A phenylalanine lies exposed on a strand of our target, with aliphatic side chains and aspartates nearby. The protein is the mitochondrial acidic protein MAM33 from Candida, and our binder is a nanobody. None of these binders has been made or assayed; structures and binding effects alike are predictions.

Here is the target: MLKSLPTTLRSVSVKRIASQSSRLRSSIALKSTCPRVVVPVLARSFHQTAIAFNQTPESALNEVVKAESKISEAIPNELDQVYQDFLTTSGFEVVSTPGTASVELVKKDAETGNILHVYFDIDEVTDIPTEDLAALESGDLEEEANQLDQLLCNVKILVENPSNNTGLFLNLFLQNTESSFMIDFVNVQDDVKSFIRAIKEENEFIDKFKYQGPKFAELDESLQTEFENYLVAKGIDNELADFIVAFSDFKEESEYRTWLNAVSKFLN

And the starting nanobody: EVQLVESGGGLVQPGRSLTLSCAASGFTDRSIFDGWYRQAPGKQRELVAAILIDEPYYADSVKGRFTISRDNAKNSIYLQMNSLRPEDTALYYCAAIDGGKPGKYWGQGTQVTVSS

Structure prediction before any mutation:
């Protein structure tokens, strides 16, 4: 039996999961404190409606946008102290550009001189068809599918060796309910500086036409275990998982406020 | 913008074999889930074979007869169907999930008919 999936991930991304597009939701949701059922995303058609007396459509829309902005800004958007402390103790530095969904965490490993890059995007969520998989009635899979989160966060790891311009790239999934990672695949980059440039300039992490390495789940179990132990030793662990989730919530609210302001400016 | 196109369906005699192909394009990351579904007339669509994060899984009704595979270089998903039976008659659909995007993408289907 191949080792295919870790235990379930910690639940958090329900608040962001239903769509990659920015959606209005309850802006007062408590972070990570409320396990939530995935809310179905409904595409809403619209019809011609009556226009209110003495008000242009631009003015009517902008009044609602401004009201929403005022509600949003009344609630502090702060990263809890435990996550600020995580940055200090772990040595990760956040690289995030306002107006983008992408986030990078960077840490230098003093023991090796390698640079650890953690990439995630607050909109990148993988929807797993757990009900369909459970219906296959395959022994262990049926139980694993019932325990698997429907939505997985995508996380990408690059261990850069600047001394020889190589890198180890790992594609991961973060299962929210267990605050844990699963390794999807591992490959070696033989020109890591070019790879980093492609990430920065083109947002390209995966060349789907190149060999991505052997199937990770089919590797010898000791090899799988030692890759996992290696990542944990580099700080790819439960605390990082919790941080990624909390920071994603924080950043999404920040981007929401920026989006509201941009809409209001367009309408004025 | 993921697009899936099935081919390879047709009319075959019981006991024979058929290979279905699904050409995929438009993934922003990689395909994390690849599935072959089928729908017989008057029945609900059912998953018959899948690859989830490089692991293949099969419905009991097709184990030992069907093999799912993926060729990442050709961006294609295959279903090798051996020892076909009349109850395998259905419209077969390819489905896939792009890593980092919610939702499942579907092809339009290819008909497999097993009849003498």
């Amino acid at each position: 039996m191949l080792k295919s999936l870790p235990t379930t991930l910690r639940s958090v991304s329900v608040k962001r999961i239903a769509s990659q597009s920015s959606r209005l939701r309850s802006s007062i949701a408590l972070k990570s404190t409320c396990p939530r059922v995935v809310v179905p995303v409904l595409a809403r058609s619209f019809h011609q409606t009556a226009i209110a007396f003495n008000q242009t459509p631009e003015s009517a829309l902008n009044e609602v946008v401004k009201a929403e902005s005022k509600i949003s800004e009344a609630i502090p958007n702060e990263l809890d102290q435990v996550y600020q402390d995580f940055l200090t103790t772990s040595g990760f530095e956040v690289v995030s550009t306002p107006g983008t969904a992408s986030v990078e965490l960077v840490k230098k490993d003093a023991e090796t001189g390698n640079i650890l890059h953690v990439y995630f995007d607050i909109d990148e969520v993988t929807d797993i068809p757990t009900e369909d998989l459970a219906a296959l009635e395959s022994g262990d899979l049926e139980e694993e599918a019932n325990q698997l989160d429907q939505l997985l966060c995508n996380v990408k790891i690059l261990v850069e060796n600047p001394s020889n311009n190589t890198g180890l790239f790992l594609n991961l999934f973060l299962q929210n309910t267990e605050s844990s990672f699963m390794i999807d695949f591992v490959n070696v980059q033989d020109d890591v500086k070019s790879f980093i440039r492609a990430i920065k300039e083109e947002n390209e992490f995966i060349d789907k036409f190149k060999y991505q390495g052997p199937k990770f789940a089919e590797l010898d179990e000791s090899l799988q275990t030692e890759f996992e132990n290696y990542l944990v030793a580099k700080g790819i662990d439960n605390e990082l998982a919790d941080f990624i989730v909390a920071f994603s919530d924080f950043k999404e609210e920040s981007e929401y406020r920026t989006w509201l302001n941009a809409v209001s400016k367009f309408l004025n | 913008e993921v697009q899936l196109v099935e081919s390879g369906g047709g009319l075959v005699q019981p006991g024979r074999s058929l290979t279905l192909s699904c050409a995929a394009s438009g993934f922003t990351d990689r395909s994390i889930f690849d599935g072959w579904y089928r729908q017989a007339p008057g029945k609900q669509r059912e998953l018959v074979a899948a690859i989830l994060i490089d692991e293949p899984y099969y419905a009991d009704s097709v184990k030992g007869r069907f093999t799912i595979s993926r060729d990442n270089a050709k961006n294609s998903i295959y279903l090798q169907m051996n020892s076909l039976r009349p109850e395998d008659t259905a419209l077969y659909y390819c489905a896939a999930i792009d890593g980092g995007k919610p939702g499942k993408y579907w092809g339009q289907g290819t008909q497999v008919t097993v009849s003498s």

We number each chain sequentially, without an antibody scheme, so that phenylalanine is the target's Phe173. Each round mutates the best design so far, which we call the reference.

Round one changes binder Ile97 to Asn and Lys101 to Asp, both in CDR3. The isoleucine rests on target Pro129, and the lysine makes a backbone hydrogen bond with target Val125. The predicted effect is negative. No reliable pose emerges, but losing a nonpolar contact or adding acid near an acidic surface could be responsible.

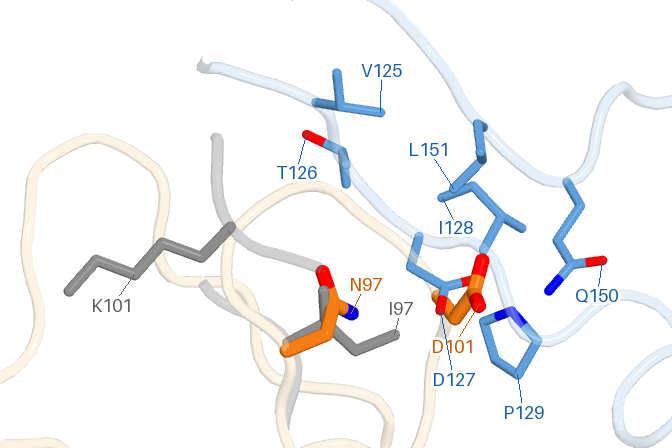
Ile97 to Asn and Lys101 to Asp near target Val125 and Pro129, with old side chains gray, new ones orange and target residues blue. The close-ups each come from a single predicted structure, whose polar contacts are dashed; the description keeps to bonds found in a majority of the models.

In round two, we take Leu52 to Thr in CDR2 and Lys104 to His in CDR3. The leucine touches target Ile128, while the lysine forms a salt bridge with target Asp132. This pair scores below the reference. Its placement is uncertain, so we can only suspect a weakened hydrophobic contact or charge pair.

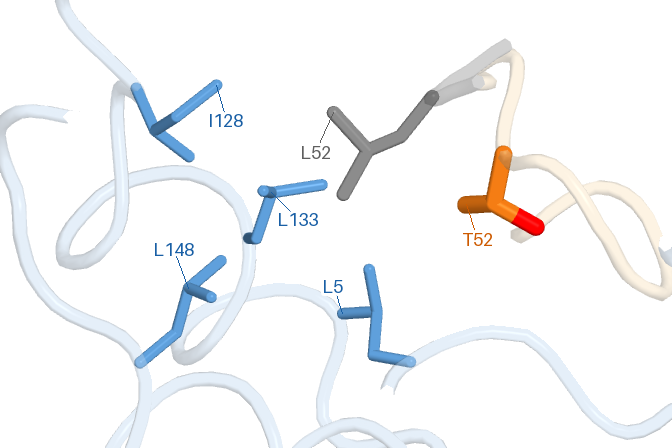
Leu52 to Thr beside target Ile128, Leu133 and Leu148.

Round three brings Ile32 to Val in CDR1 and Tyr57 to Lys in CDR2. The isoleucine lies against target Thr126 and Phe173, the tyrosine against target Leu141. Together they are predicted to improve binding, and both carry forward. Valine keeps the same partners, while lysine only grazes target Leu133 and Leu136. Elsewhere, binder Leu52 gains contact with target Leu133 and Leu148, and binder Asp29 is no longer close to target Glu124, though binder Gly100 loses its bond to target Val125. Better packing and less repulsion may outweigh that loss.

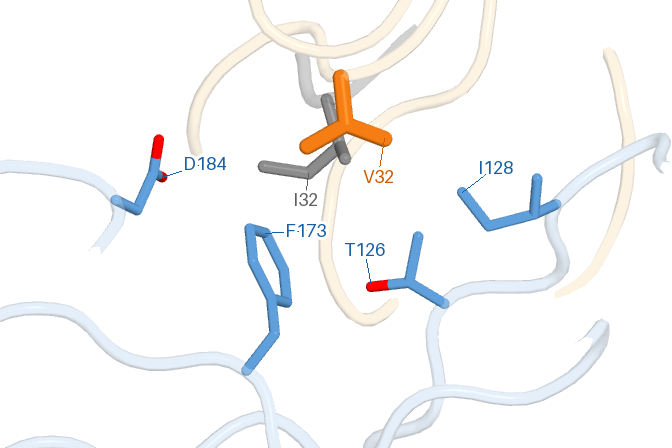
Ile32 to Val beside target Thr126 and Phe173.

Round four combines Arg30 to Glu, Ala59 to Arg and Pro102 to Ser, one in each CDR. Arg30 forms a salt bridge with target Asp184 and leans on target Phe185; the alanine and proline just brush target Leu136 and Val125, respectively. The combination is predicted to be severely damaging. There is no dependable pose, although a glutamate facing an aspartate is a natural suspect.

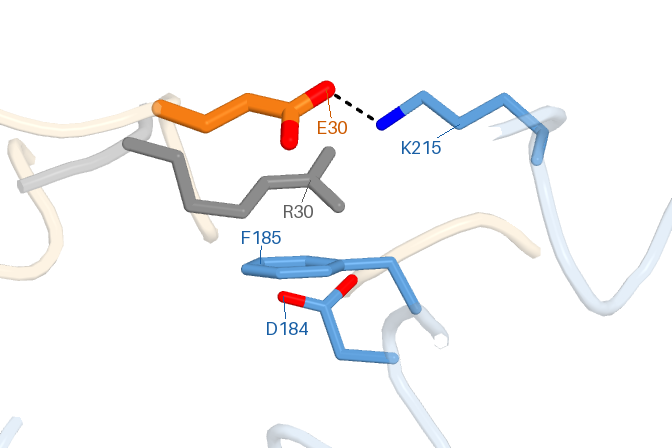
Arg30 to Glu beside target Asp184, Phe185 and Lys215.

For round five, we have Ile53 to Val in CDR2, with Gly99 to Asn and Lys104 to Leu in CDR3. The isoleucine contacts target Phe173, the glycine skims target Thr126 and Asn154, and the lysine pairs with target Asp132. The variant scores far above the reference and replaces it. In a shifted pose, Val53 nestles among target Leu152, Phe173 and Met182, while Asn99 hydrogen-bonds to target Thr126 and meets the same ring. Binder Arg30 reaches that ring too, and Val32 trades target Thr126 for Leu152. Leu104 has no lasting contact, and binder Asp29 loses its salt bridge to target Lys156. Closer packing around the phenylalanine plausibly repays the lost charge pairs, though we cannot credit any one mutation.

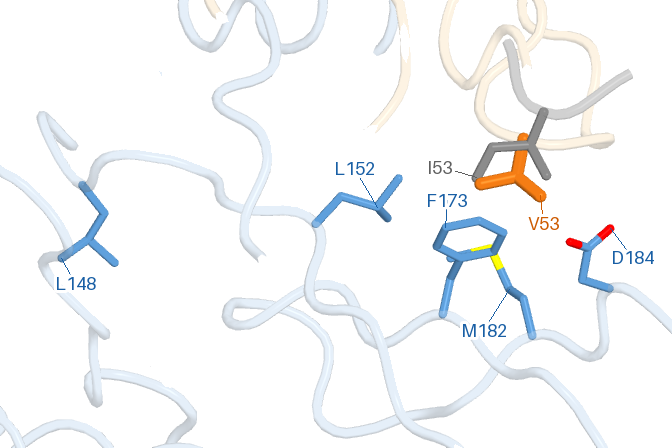
Ile53 to Val among target Leu152, Phe173 and Met182.

Round six makes Arg30 to Ser and Asp54 to Asn. The arginine engages target Phe173 and Asp184, though near the like charge of target Lys215. The aspartate, in CDR2, touches target Ala217 and sits near the acidic target Asp184. These mutations are predicted to impair binding. Asn54 gains a hydrogen bond to the backbone of target Ile183, but Ser30 scarcely reaches target Asp184. Apparently the new bond cannot replace what arginine supplies.

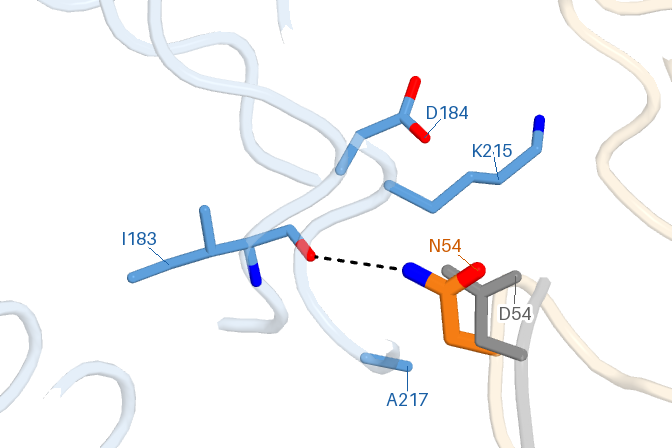
Asp54 to Asn near target Ile183, Asp184 and Ala217.

Round seven stays within CDR1: Arg30 to Asn and Val32 to Ile. Both old residues touch target Phe173, with the arginine also holding target Asp184 and the valine meeting target Leu152. The predicted effect is strongly negative. Without a trustworthy pose, a lost salt bridge and added bulk remain possibilities only.

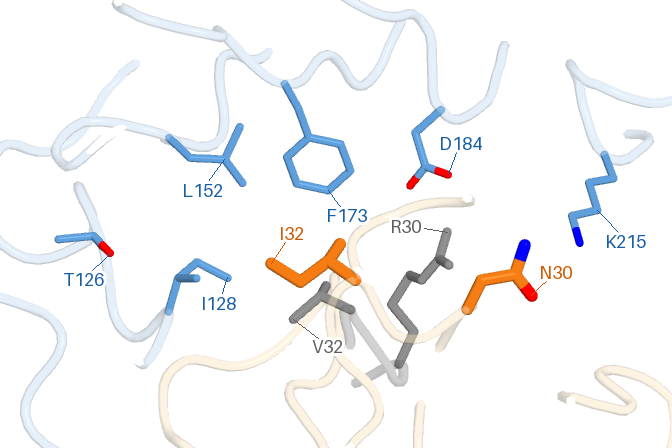
Arg30 to Asn and Val32 to Ile near target Leu152, Phe173 and Asp184.

In round eight come Ala59 to Arg and Pro102 to Ser. The alanine lightly touches target Leu136, and the proline now has no regular partner. The pair is predicted to be advantageous and joins the reference. Arg59 only brushes target Ala135 and Leu136, and Ser102 makes no lasting contact, so the contacts do not explain the gain. Positive charge may simply suit this acidic target. The result also points toward Glu30 as the trouble in round four, although the background differs.

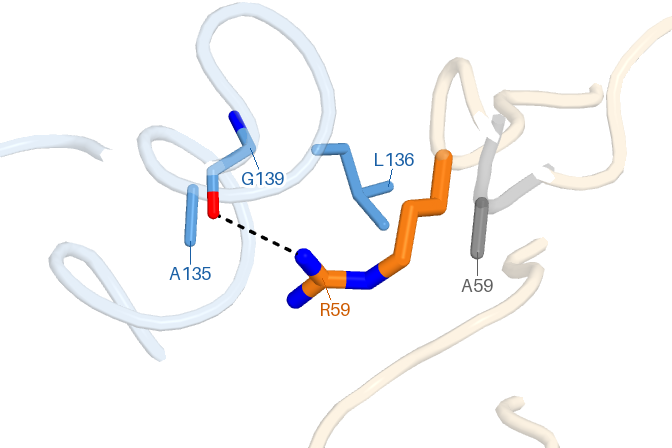
Ala59 to Arg beside target Ala135 and Leu136.

Round nine tries Ser31 to Ile, Lys57 to Tyr and Arg59 to Ala. The serine, in CDR1, has no stable contact; the other two skim the target helix around Leu136. This design scores far below the reference. None of the new side chains holds the target, and the pose shifts: binder Arg30 leaves target Phe173, while Val32 and Val53 leave target Leu152. Perhaps the peripheral positive charges help orient the central contacts.

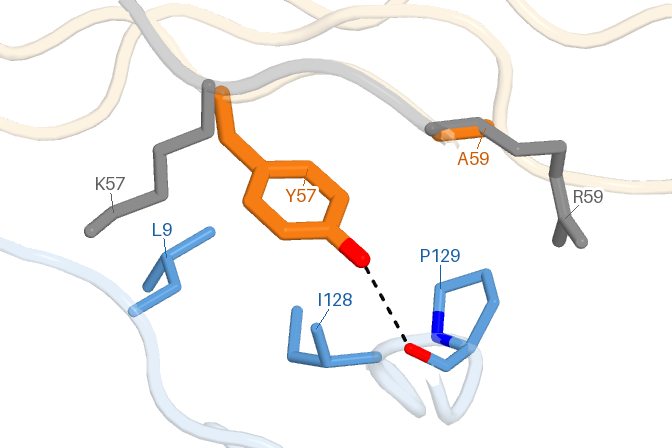
Lys57 to Tyr and Arg59 to Ala, with target Leu9, Ile128 and Pro129.

Round ten changes Val32 to Ser, Val53 to Phe and Lys57 to Val. Both original valines sit against target Leu152 and Phe173, and the lysine grazes target Leu133 and Leu136. Binding is predicted to be greatly impaired. The nanobody adopts a different pose, in which Ser32 hydrogen-bonds to target Asp184, Phe53 meets target Phe173, Met182 and Asp184, and Val57 finds no partner. Neither Ser32 nor Phe53 reaches target Leu152, suggesting that this patch prefers compact nonpolar groups.

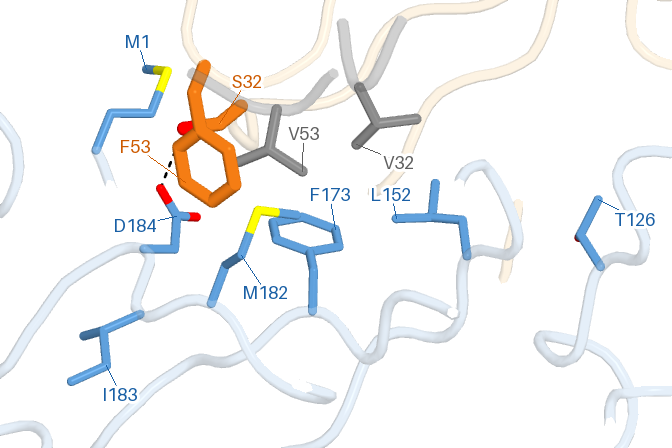
Val32 to Ser and Val53 to Phe near target Leu152, Phe173, Met182 and Asp184.

Round eleven takes Arg30 to Met and Arg59 to Asn. The first arginine spans target Phe173 and Asp184; the second skims target Ala135 and Leu136. We get a large negative predicted effect. Asn59 keeps those light touches, but the pose changes and Met30 has no consistent contact. A long side chain without the charge seems insufficient there.

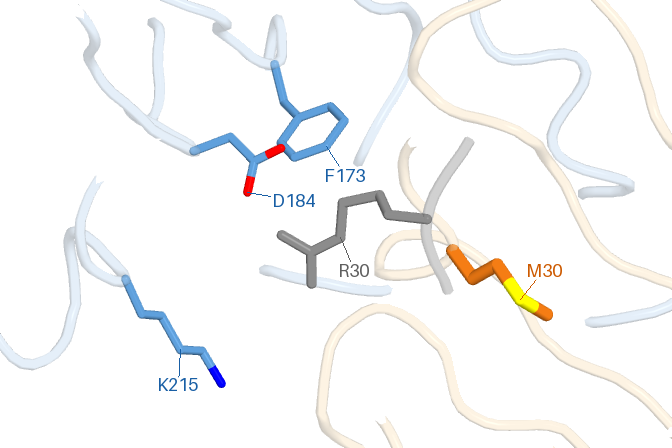
Arg30 to Met near target Phe173, Asp184 and Lys215.

In round twelve, the mutations are Leu52 to Phe and, in CDR3, Asp98 to Ser. The leucine rests on target Ile128, and the aspartate hardly reaches target Thr126. They are predicted to be highly damaging. The complex cannot be placed with confidence; an aromatic ring may fit poorly, or the aspartate may help shape its loop.

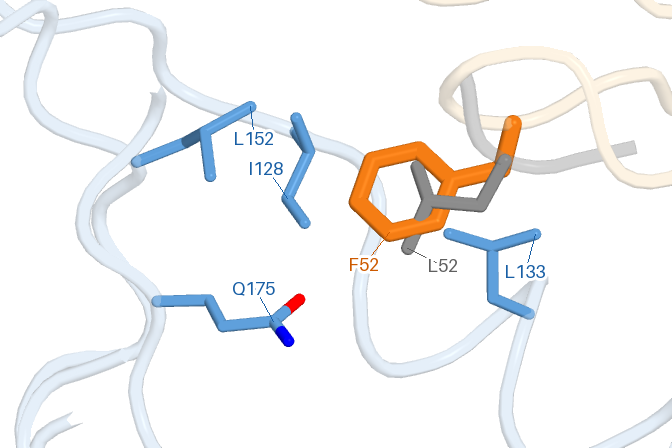
Leu52 to Phe among target Ile128, Leu133, Leu152 and Gln175.

Round thirteen pairs Arg59 to Ala with Asn99 to Leu. The arginine brushes the target helix, while the asparagine now hydrogen-bonds to target Thr126 and Asn154 and touches target Phe173. The variant scores far below the reference. Ala59 still grazes target Leu136. Leu99 keeps the ring contact but cannot make those bonds, and binder Arg30 loses the ring. Since leucine and asparagine are similar in size, the amide probably matters.

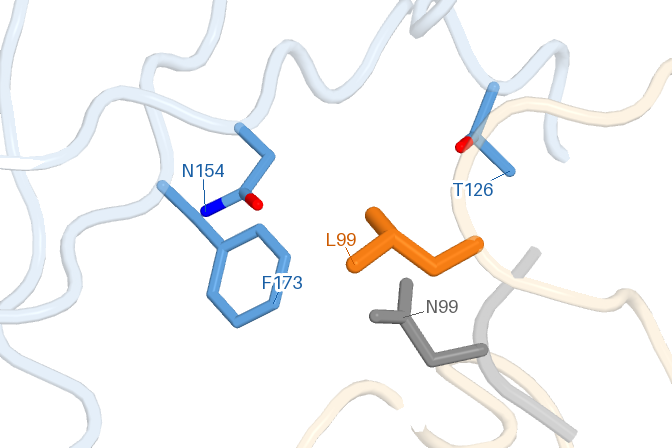
Asn99 to Leu beside target Thr126, Asn154 and Phe173.

Round fourteen makes Val53 to Ile and Arg59 to Ala. The valine contacts target Leu152, Phe173 and Met182, and the arginine lightly touches target Ala135 and Leu136. The predicted effect is negative. Isoleucine keeps the same partners and alanine still brushes target Leu136, so the contacts say little. Either the extra bulk or the missing charge could contribute.

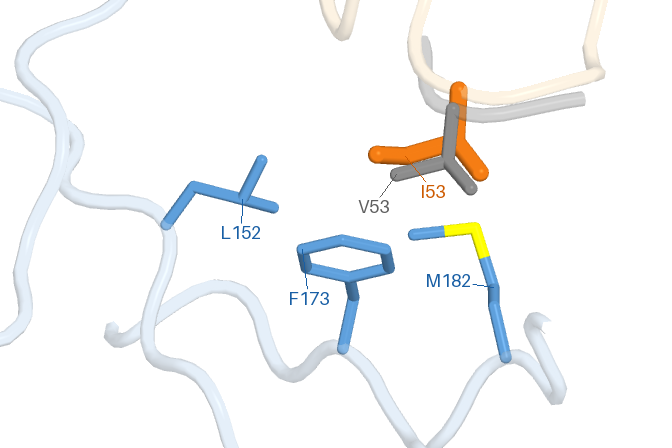
Val53 to Ile among target Leu152, Phe173 and Met182.

Our best design is therefore the one from round eight, predicted to bind far better than the start. It carries Ile32 to Val, Ile53 to Val, Tyr57 to Lys, Ala59 to Arg, Gly99 to Asn, Pro102 to Ser and Lys104 to Leu.

Here is its sequence: EVQLVESGGGLVQPGRSLTLSCAASGFTDRSVFDGWYRQAPGKQRELVAAILVDEPKYRDSVKGRFTISRDNAKNSIYLQMNSLRPEDTALYYCAAIDNGKSGLYWGQGTQVTVSS

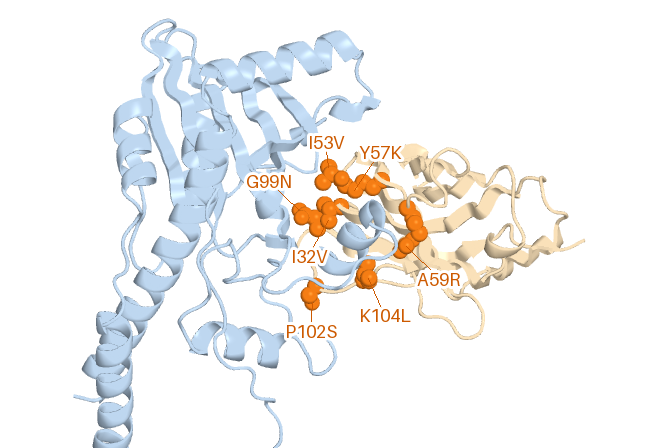
The whole final complex, with the target pale blue, the binder pale orange and side chains that differ from the start as orange spheres.

So what does this target want? The predictions favor surrounding its Phe173: compact valines at binder positions 32 and 53, an arginine at 30 that also pairs with target Asp184, and an asparagine at 99 that bonds to target Thr126 and Asn154. They favor keeping binder Leu52 against target Ile128 and, more tentatively, positive charges at binder positions 57 and 59. Binder Phe33, Tyr37 and Leu47 cover the target stretch from Pro129 to Leu136, though no round varies them. Because mutations always arrive together, these preferences are inferences. With that caution, the predictions argue against removing the positive charge at binder position 30, putting a polar group at 32, placing aromatic rings at 52 or 53, or trading the amide at 99 for a hydrocarbon.